# Mutational analysis of an antibody Fv against orotate phosphoribosyltransferase

A surface rich in methionine offers a binder plenty of hydrophobic area but few directional interactions to fix its orientation. The site examined here, on orotate phosphoribosyltransferase from Flavobacteriales, posed this problem with a methionine-rich helical segment beside nonpolar strand and loop residues. All structures and changes in binding were computational estimates, not measurements.

Target sequence: MNLSRTTDVIKFKASTVYNYLNNPINYESILADEISEFSMIDAKSFAIKIGSLPKISLEHKSNALERSTSLKSKNEKLSFVFNFIVSEIDESSCNIEINFKGEFSSMMQMMIKPPMNKFLDAISKKVISIDFSK

Starting Fv: VH: EVKLQESGPGLVAPSQSLSITCTVSGFSLEDYPMNWVRQPPGKGLEWLGMIIFMGFTSYNSALKSRLSISKDNSKSQVFLKMNSLQTDDTARYYCARNLQTKSEDKKDYWGQGTSVTVSS VL: DIELTQSPASLAVSLGQRATISCRASKSLKFEDEDLMFWYQQKPGQPPKLLIYLASNRASGVPDRFWGSGSGTDFTLNIHPVEEEDAATYYCQHLSEFRKTFGAGTKLEIK

Modelled complex:
């Protein structure tokens, strides 16, 4: 399963946005409206809580050459990843492609796809409003 | 040795809230969707809702304003809450673990159910 | 919401004969080449038991005399030969649009 959203224009330099995404603690702000809890596990891993559910542990990684970051699930049985890819528009603006990938059965895809699409929509709208200079 | 066991109040007055706990063993709640289903005496099955491993919930559209499903993985428990009970909410309430296509045993698992009577 | 129309409501069949139970969905249940249709058996005083998943696959321990067929909106559960232990109520169920619904049920009696 592969779901994707591209944000509207972000009026910050691509490098500024990438540096913000390259700091794992900043995902608290990115995900704020969709989660009830956020806690760091270690320097590059954190846990989030969506609604009344158990915490989901995610590991942050980055690729500076591609200006991309990822949040990979630490659950061995339920492997998925969120990718954030920064694309420059001009010297003072960019957008972000937010991508969700996972290997799921057809039954599981039917259950995950609608709420995950809503989650991606919400994040892609939230990201436009972030002050990346902080 | 997958086991599911519902525990509920038995008798509840109208307009009160229902809370039922499903205690599971033999698997991790992180890995499986969990469902709640009820059956009024002498009637058919009614799906109430589900909670999936990523935290998303879905509810029967006719009942969703009254339902809340949650879970606690550390206690191996799934919870059903239903508000504003009426006499037609009298039923046997079941929790169930759905079949996964990656499951080795290719079957579902149900609790025995718990009987709830709503009586004035 | 997707509605399931299950027929007949009840059915009496002689031992060794064939029972056929129909379930019709108000919308297609097809998702990525699979039909998200399920069949359950329930005997009095027991929880339901999954018989058929994804329209045509038998769950573990289900005898070959049970089989599901159909696609899209029209589905059937077949039992042949019918045995004494098959006296039960049978339900179809869908998984579509992030929701589930059961059919009204078909009571199978042995003549």
């Amino acid at each position: 399963m592969n779901l994707s959203r591209t944000t509207d224009v972000i009026k910050f330099k691509a490098s500024t946005v990438y540096n913000y995404l390259n700091n794992p603690i900043n995902y608290e702000s990115i995900l704020a409206d969709e989660i009830s809890e956020f806690s760091m596990i270690d320097a590059k891993s954190f846990a989030i809580k969506i609604g009344s559910l158990p915490k989901i542990s995610l590991e942050h990684k980055s690729n500076a050459l591609e200006r991309s970051t990822s949040l990979k699930s630490k659950n061995e049985k339920l492997s998925f990843v969120f990718n954030f890819i920064v694309s420059e528009i001009d010297e003072s603006s960019c957008n972000i492609e937010i991508n969700f990938k996972g290997e799921f059965s057809s039954m599981m895809q039917m259950m995950i796809k609608p709420p995950m699409n809503k989650f991606l929509d919400a994040i892609s709208k939230k990201v436009i409003s972030i002050d990346f200079s902080k | 040795e997958v086991k599911l066991q519902e525990s509920g109040p038995g008798l509840v007055a109208p307009s009160q809230s229902l809370s039922i706990t499903c205690t599971v063993s033999g698997f991790s709640l992180e890995d499986y969707p969990m469902n709640w289903v009820r059956q009024p005496p002498g009637k058919g099955l009614e799906w109430l809702g589900m909670i999936i491993f990523m935290g998303f919930t879905s509810y029967n559209s006719a009942l969703k304003s009254r339902l809340s499903i949650s879970k606690d993985n550390s206690k191996s428990q799934v919870f059903l809450k239903m508000n504003s009970l009426q006499t037609d909410d009298t039923a046997r309430y079941y929790c169930a673990r759905n079949l996964q296509t990656k499951s080795e045993d290719k079957k579902d698992y149900w609790g025995q159910g718990t009987s709830v009577t709503v009586s004035s | 919401d997707i509605e399931l129309t299950q027929s007949p409501a009840s059915l009496a069949v002689s031992l060794g004969q064939r029972a056929t139970i129909s379930c019709r969905a108000s919308k297609s249940l097809k998702f990525e080449d699979e039909d998200l249709m399920f069949w359950y058996q329930q005997k009095p005083g027991q929880p339901p038991k999954l018989l058929i998943y994804l329209a045509s696959n038998r769950a573990s321990g289900v005898p070959d005399r049970f089989w599901g067929s159909g696609s899209g909106t029209d589905f059937t559960l077949n039992i042949h030969p019918v045995e004494e232990e098959d006296a039960a109520t049978y339900y179809c169920q869908h998984l579509s649009e992030f929701r589930k619904t059961f059919g009204a049920g078909t009571k199978l009696e042995i003549k």

Binder residues carry the prefix HC (heavy chain) or LC (light chain), and unprefixed residues belong to the target. Numbering is sequential along each chain. Each variant was compared with its parent, the best design at that point.

## LC S96Y + F98A

In CDR-L3, LC Ser96 grazed Met110, while LC Phe98 lay against Met111, Pro114 and Pro115. After S96Y + F98A, predicted affinity was on a par with that of the parent, which was retained. The alanine gave up Pro115 but formed a backbone hydrogen bond with Met110, possibly offsetting the lost ring. The tyrosine made little contact.

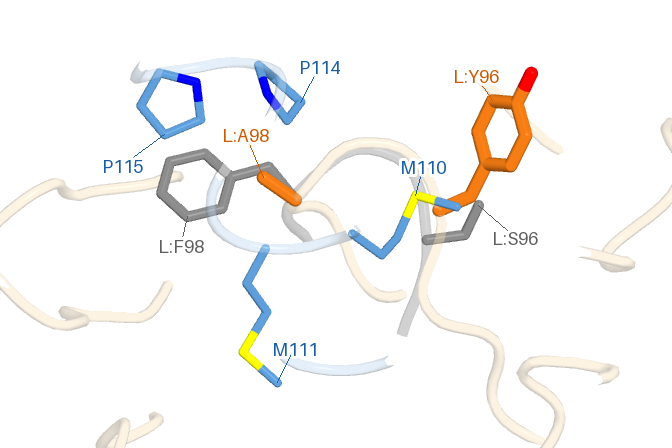
LC S96Y + F98A beside Met110, Met111, Pro114 and Pro115, with old side chains gray, new ones orange and target residues blue. Each close-up shows one of several predicted models, with close polar atoms joined by dashes; the discussion ignores those that don't recur across predictions.

## HC L99P + LC E34K

HC Leu99 lightly touched Met107, and LC Glu34 hydrogen-bonded to Ser106. With proline and lysine in their places, binding was predicted to be compromised. No reliable pose emerged, so contacts could not explain the loss.

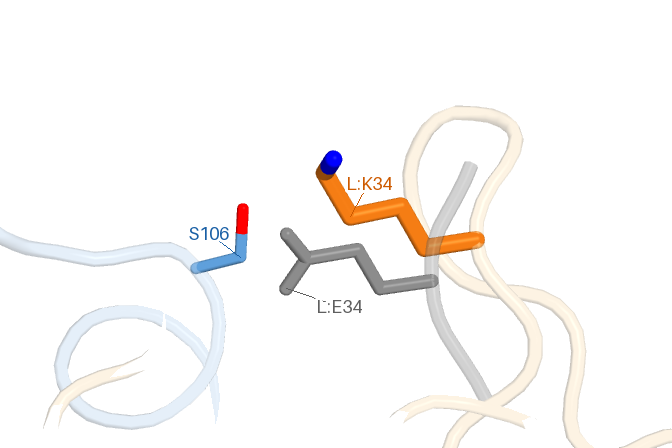
LC E34K beside Ser106.

## HC M50R + F53I

In CDR-H2, HC Met50 rested on Met111, and HC Phe53 contacted Leu78, Phe104, Met108 and Ile112. Adding M50R + F53I made predicted binding weaker. The complex could not be modelled with confidence, although a charge beside Met111 was a plausible liability.

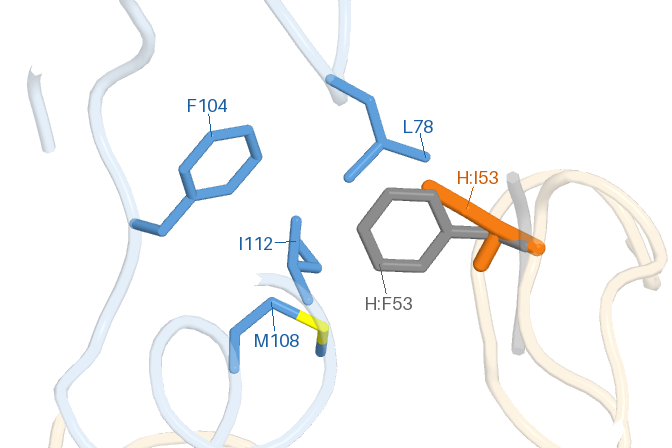
HC F53I, superimposed on the parent's pose, with Leu78, Phe104, Met108 and Ile112.

## LC L36M + F98A

LC Leu36 contacted Met110, and LC Phe98 covered Met111, Pro114 and Pro115. L36M + F98A yielded a binder predicted to grip more firmly, and it became the parent. The methionine reached Ser106 and Met107, and the alanine again bonded to the Met110 backbone. Since F98A had been neutral alongside S96Y, the flexible methionine may have contributed, but it was not tested alone.

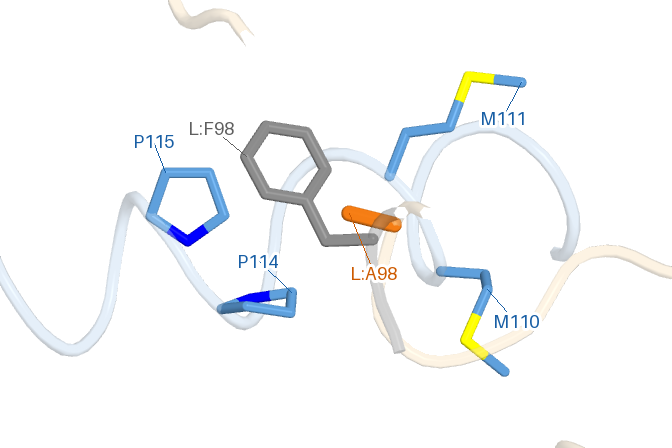
LC F98A with Met110, Met111, Pro114 and Pro115.

## LC E32K + E97D

Both residues were peripheral, LC Glu32 brushing Gln109 and LC Glu97 skirting Met110 and Pro114. The variant bearing E32K + E97D was predicted to adhere better than the parent and was carried forward. Both new side chains remained marginal, leaving the gain unexplained by contacts.

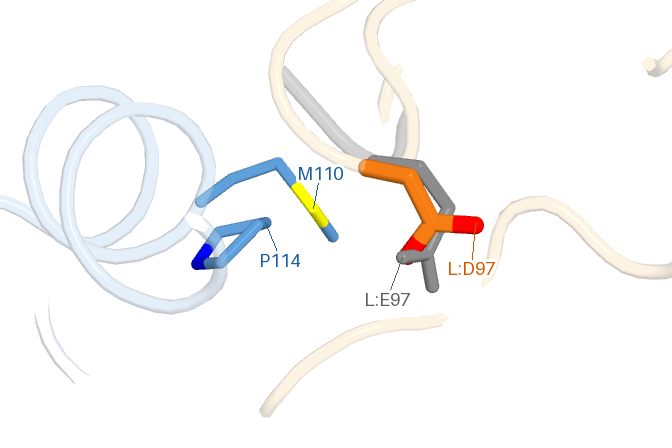
LC E97D near Met110 and Pro114.

## HC M54W + LC K100R

HC Met54 sat among Ile56, Phe80, Phe82 and Met116, whereas LC Lys100 scarcely reached Met111. In a word, the prediction for this pair was worse. The tryptophan exchanged Phe82 for Phe100 and Ile112, and the arginine made no stable contact. Neighbouring HC Phe53 lost Phe80 and Phe104, suggesting that the indole crowded the loop.

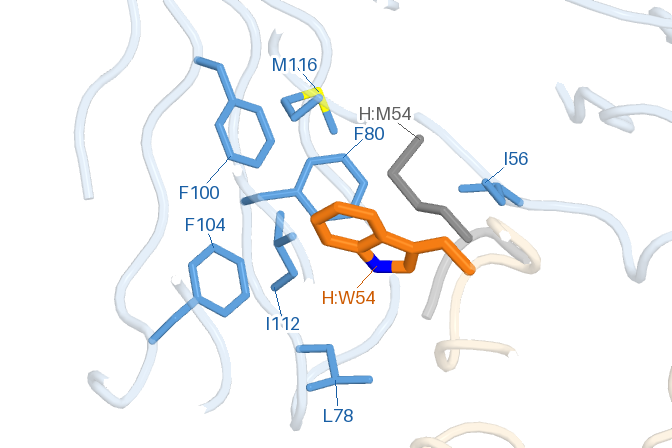
HC M54W among Ile56, Phe80, Phe100, Ile112 and Met116.

## HC F53L + M54F + N98D + LC F31Y

HC Phe53 and HC Met54 shared the hydrophobic patch around Phe80, HC Asn98 grazed Met111, and LC Phe31 covered Ser106, Gln109 and Met110. After these mutations, the binder showed a gain in predicted affinity and became the parent.

HC Phe54 contacted Ile56, Phe80, Phe100, Phe104 and Met116, while HC Leu53 met Leu78, Phe104, Met108 and Ile112. LC Tyr31 kept the ring contacts and added a hydrogen bond to Gln109, and HC Asp98 stayed peripheral. The smaller leucine may have made room for the adjacent ring, though no single contribution was isolated.

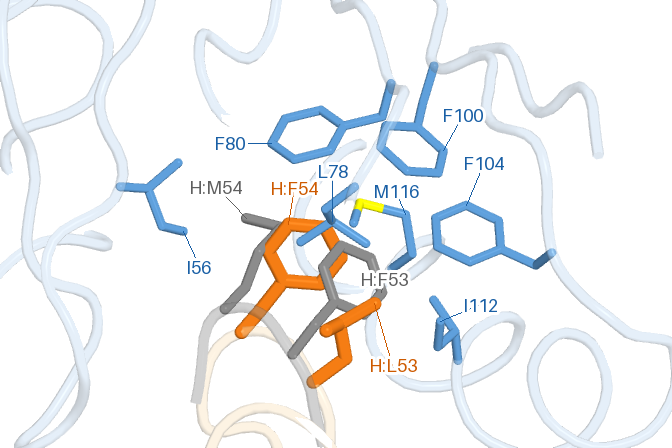
HC F53L + M54F with Ile56, Leu78, Phe80, Phe100, Phe104, Ile112 and Met116.

## HC L53P + LC A98G

HC Leu53 touched Leu78, Phe104, Met108 and Ile112, and LC Ala98 lay against Met111 and Pro114. With proline and glycine substituted, predicted binding was essentially untouched, and the parent was kept. The proline held only Leu78 and Met108, and the glycine only the backbone bond to Met110. The contacts did not reveal why sparser packing was tolerated.

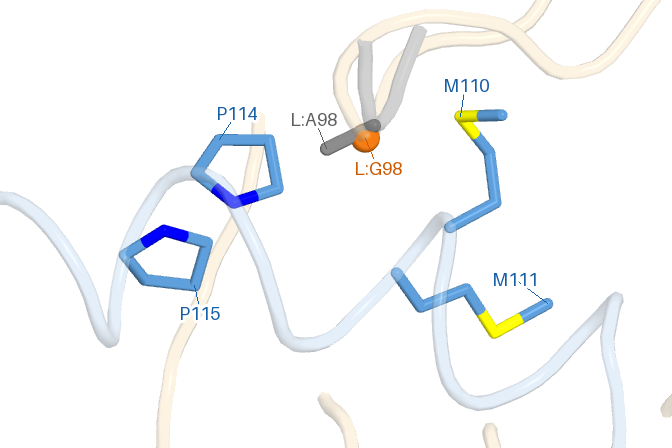
LC A98G with Met110, Met111, Pro114 and Pro115.

## HC M50W + LC E34S

HC Met50 contacted Met111, and LC Glu34 bonded to Ser106. Adding M50W + E34S made computed binding weaker. Both interactions survived, so the cause was unclear, with the indole's bulk and the lost carboxylate both candidates.

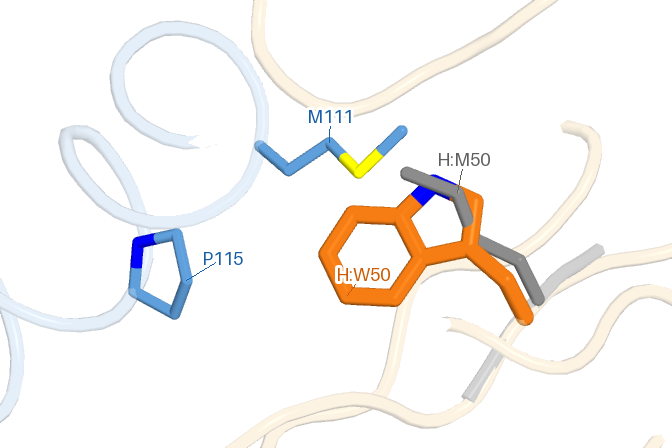
HC M50W near Met111 and Pro115.

## HC Q100L + LC E34T + M36R + L95M

HC Gln100 brushed Met108, and LC Glu34 bonded to Ser106. LC Met36 and LC Leu95 both packed against Met107 and Met110. Mutating all four yielded a binder predicted to grip far less firmly. HC Leu100 gained packing with Met108, but LC Arg36 and LC Met95 both lost Met107, and the hydrogen bonds from LC positions 34 and 31 disappeared. Placing a charge against the methionines may have disturbed CDR-L1 as a whole.

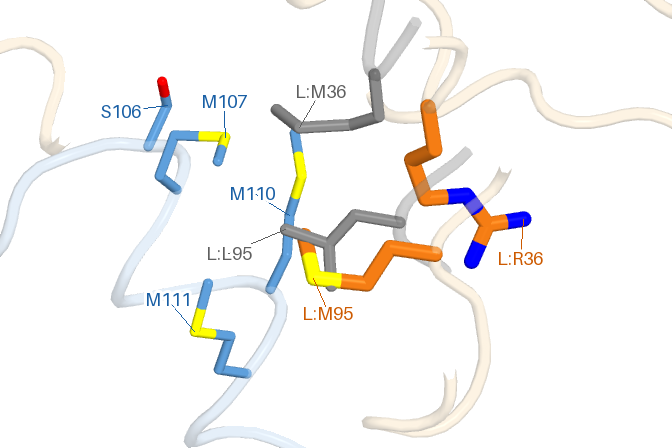
LC M36R + L95M with Ser106, Met107, Met110 and Met111.

## HC L53Y + F56A

HC Leu53 occupied the patch around Leu78 and Phe104, and HC Phe56 covered Pro115 and Met116. The variant bearing L53Y + F56A was predicted to adhere less well than the parent. The tyrosine missed Phe104, the alanine kept only Pro115, and HC Phe54 also lost Met116. Because the proline variant had tolerated losing Phe104, uncovering Met116 seemed the likelier cause.

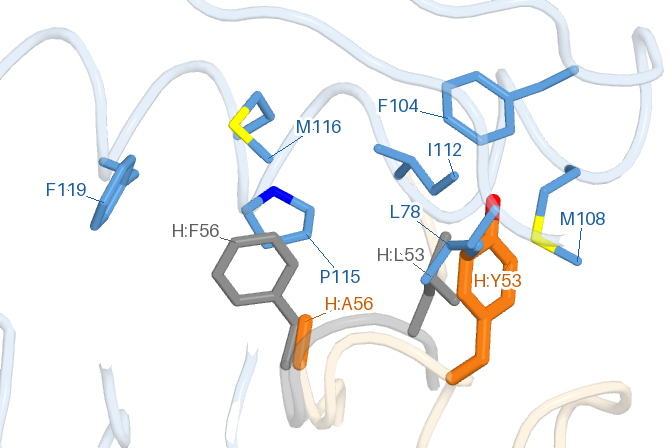
HC L53Y + F56A with Leu78, Phe104, Met108, Ile112, Pro115 and Met116.

## HC F56W + LC S96Y

HC Phe56 lay over Pro115 and Met116, while LC Ser96 hardly met Met110. The one-word summary of the prediction was better, and this variant became the parent. The tryptophan kept both contacts and extended to Ile50 and Phe119, and the tyrosine settled against Met110. S96Y had earlier appeared in a neutral variant, which pointed tentatively to the broader indole as the main contributor.

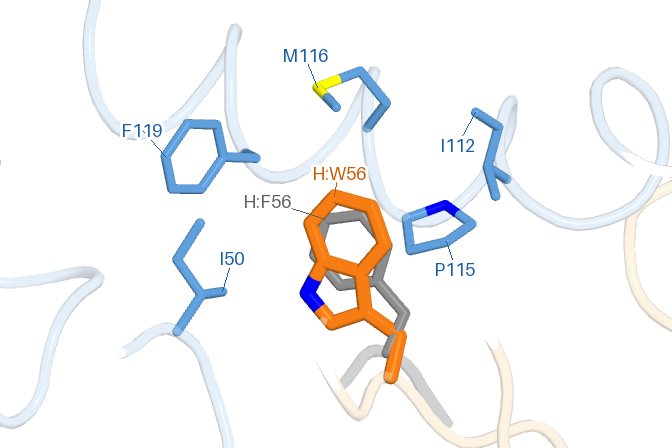
HC F56W with Ile50, Ile112, Pro115, Met116 and Phe119.

## LC Y31F + D97G

LC Tyr31 hydrogen-bonded to Gln109, and LC Asp97 rested on Pro114. After Y31F + D97G, the binder showed a loss in predicted affinity. The phenylalanine preserved the ring packing but not the hydrogen bond, and the glycine only grazed Pro114. Either loss could have been responsible.

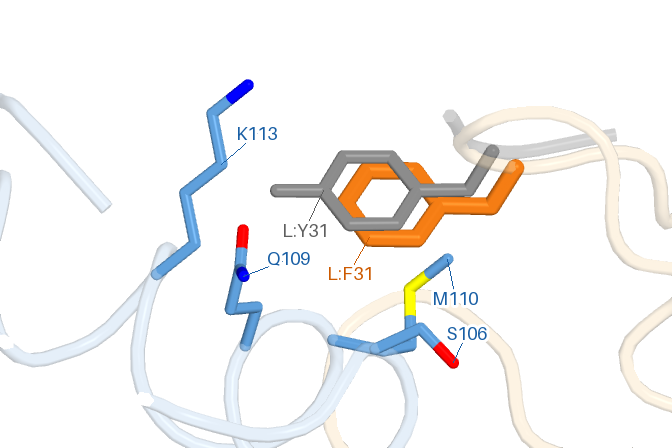
LC Y31F with Ser106, Gln109, Met110 and Lys113.

## HC D31E + L53A + D98V + LC A98I

HC Asp31 formed a salt bridge with Lys77, and HC Leu53 contacted Leu78, Phe104 and Ile112. HC Asp98 skirted Met111, and LC Ala98 bonded to the Met110 backbone. With all four replaced, binding was predicted to be severely compromised. No dependable pose was obtained, so lost packing at HC position 53 and crowding at LC position 98 remained conjectures.

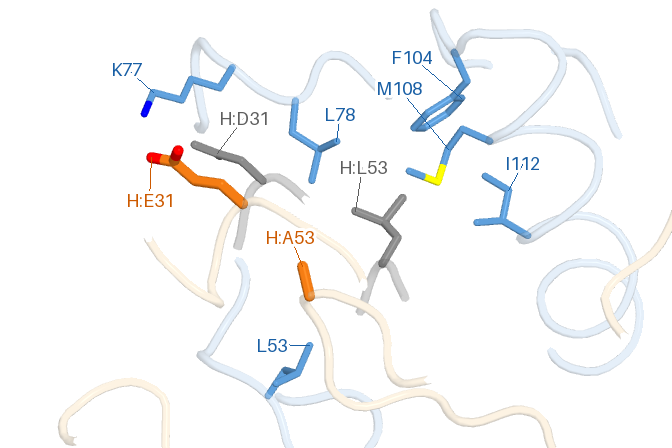
HC D31E + L53A, superimposed on the parent's pose, with Lys77, Leu78, Phe104, Met108 and Ile112.

## The resulting design and the preferences of the site

The best design was the HC F56W + LC S96Y variant, which had a confidently modelled interface and was predicted to bind far better than the starting Fv. In total it carried HC F53L + M54F + F56W + N98D and LC F31Y + E32K + L36M + S96Y + E97D + F98A.

Final Fv: VH: EVKLQESGPGLVAPSQSLSITCTVSGFSLEDYPMNWVRQPPGKGLEWLGMIILFGWTSYNSALKSRLSISKDNSKSQVFLKMNSLQTDDTARYYCARDLQTKSEDKKDYWGQGTSVTVSS VL: DIELTQSPASLAVSLGQRATISCRASKSLKYKDEDMMFWYQQKPGQPPKLLIYLASNRASGVPDRFWGSGSGTDFTLNIHPVEEEDAATYYCQHLYDARKTFGAGTKLEIK

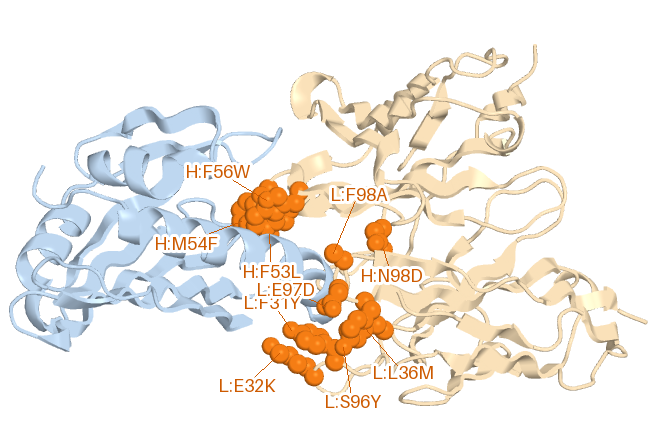
The final complex, with the target pale blue, the binder pale orange and side chains that differ from the start as orange spheres.

The predictions favored a hydrophobic CDR-H2 graded in size: leucine at HC 53 against Leu78, phenylalanine at HC 54 against Phe80, and tryptophan at HC 56 across Pro115, Met116 and Phe119. Around Met107, Met110 and Met111, they favored uncharged side chains such as HC Met50, LC Met36 and LC Leu95, with a small residue at LC 98 allowing a backbone hydrogen bond. The best design also paired HC Asp31 with Lys77, LC Tyr31 with Gln109 and LC Glu34 with Ser106.

The predictions disfavored variants that put arginine against the methionines, placed tryptophan at HC 50 or 54, truncated HC 56, or replaced those three polar partners. Because every variant combined mutations, these position-specific preferences remained inferences.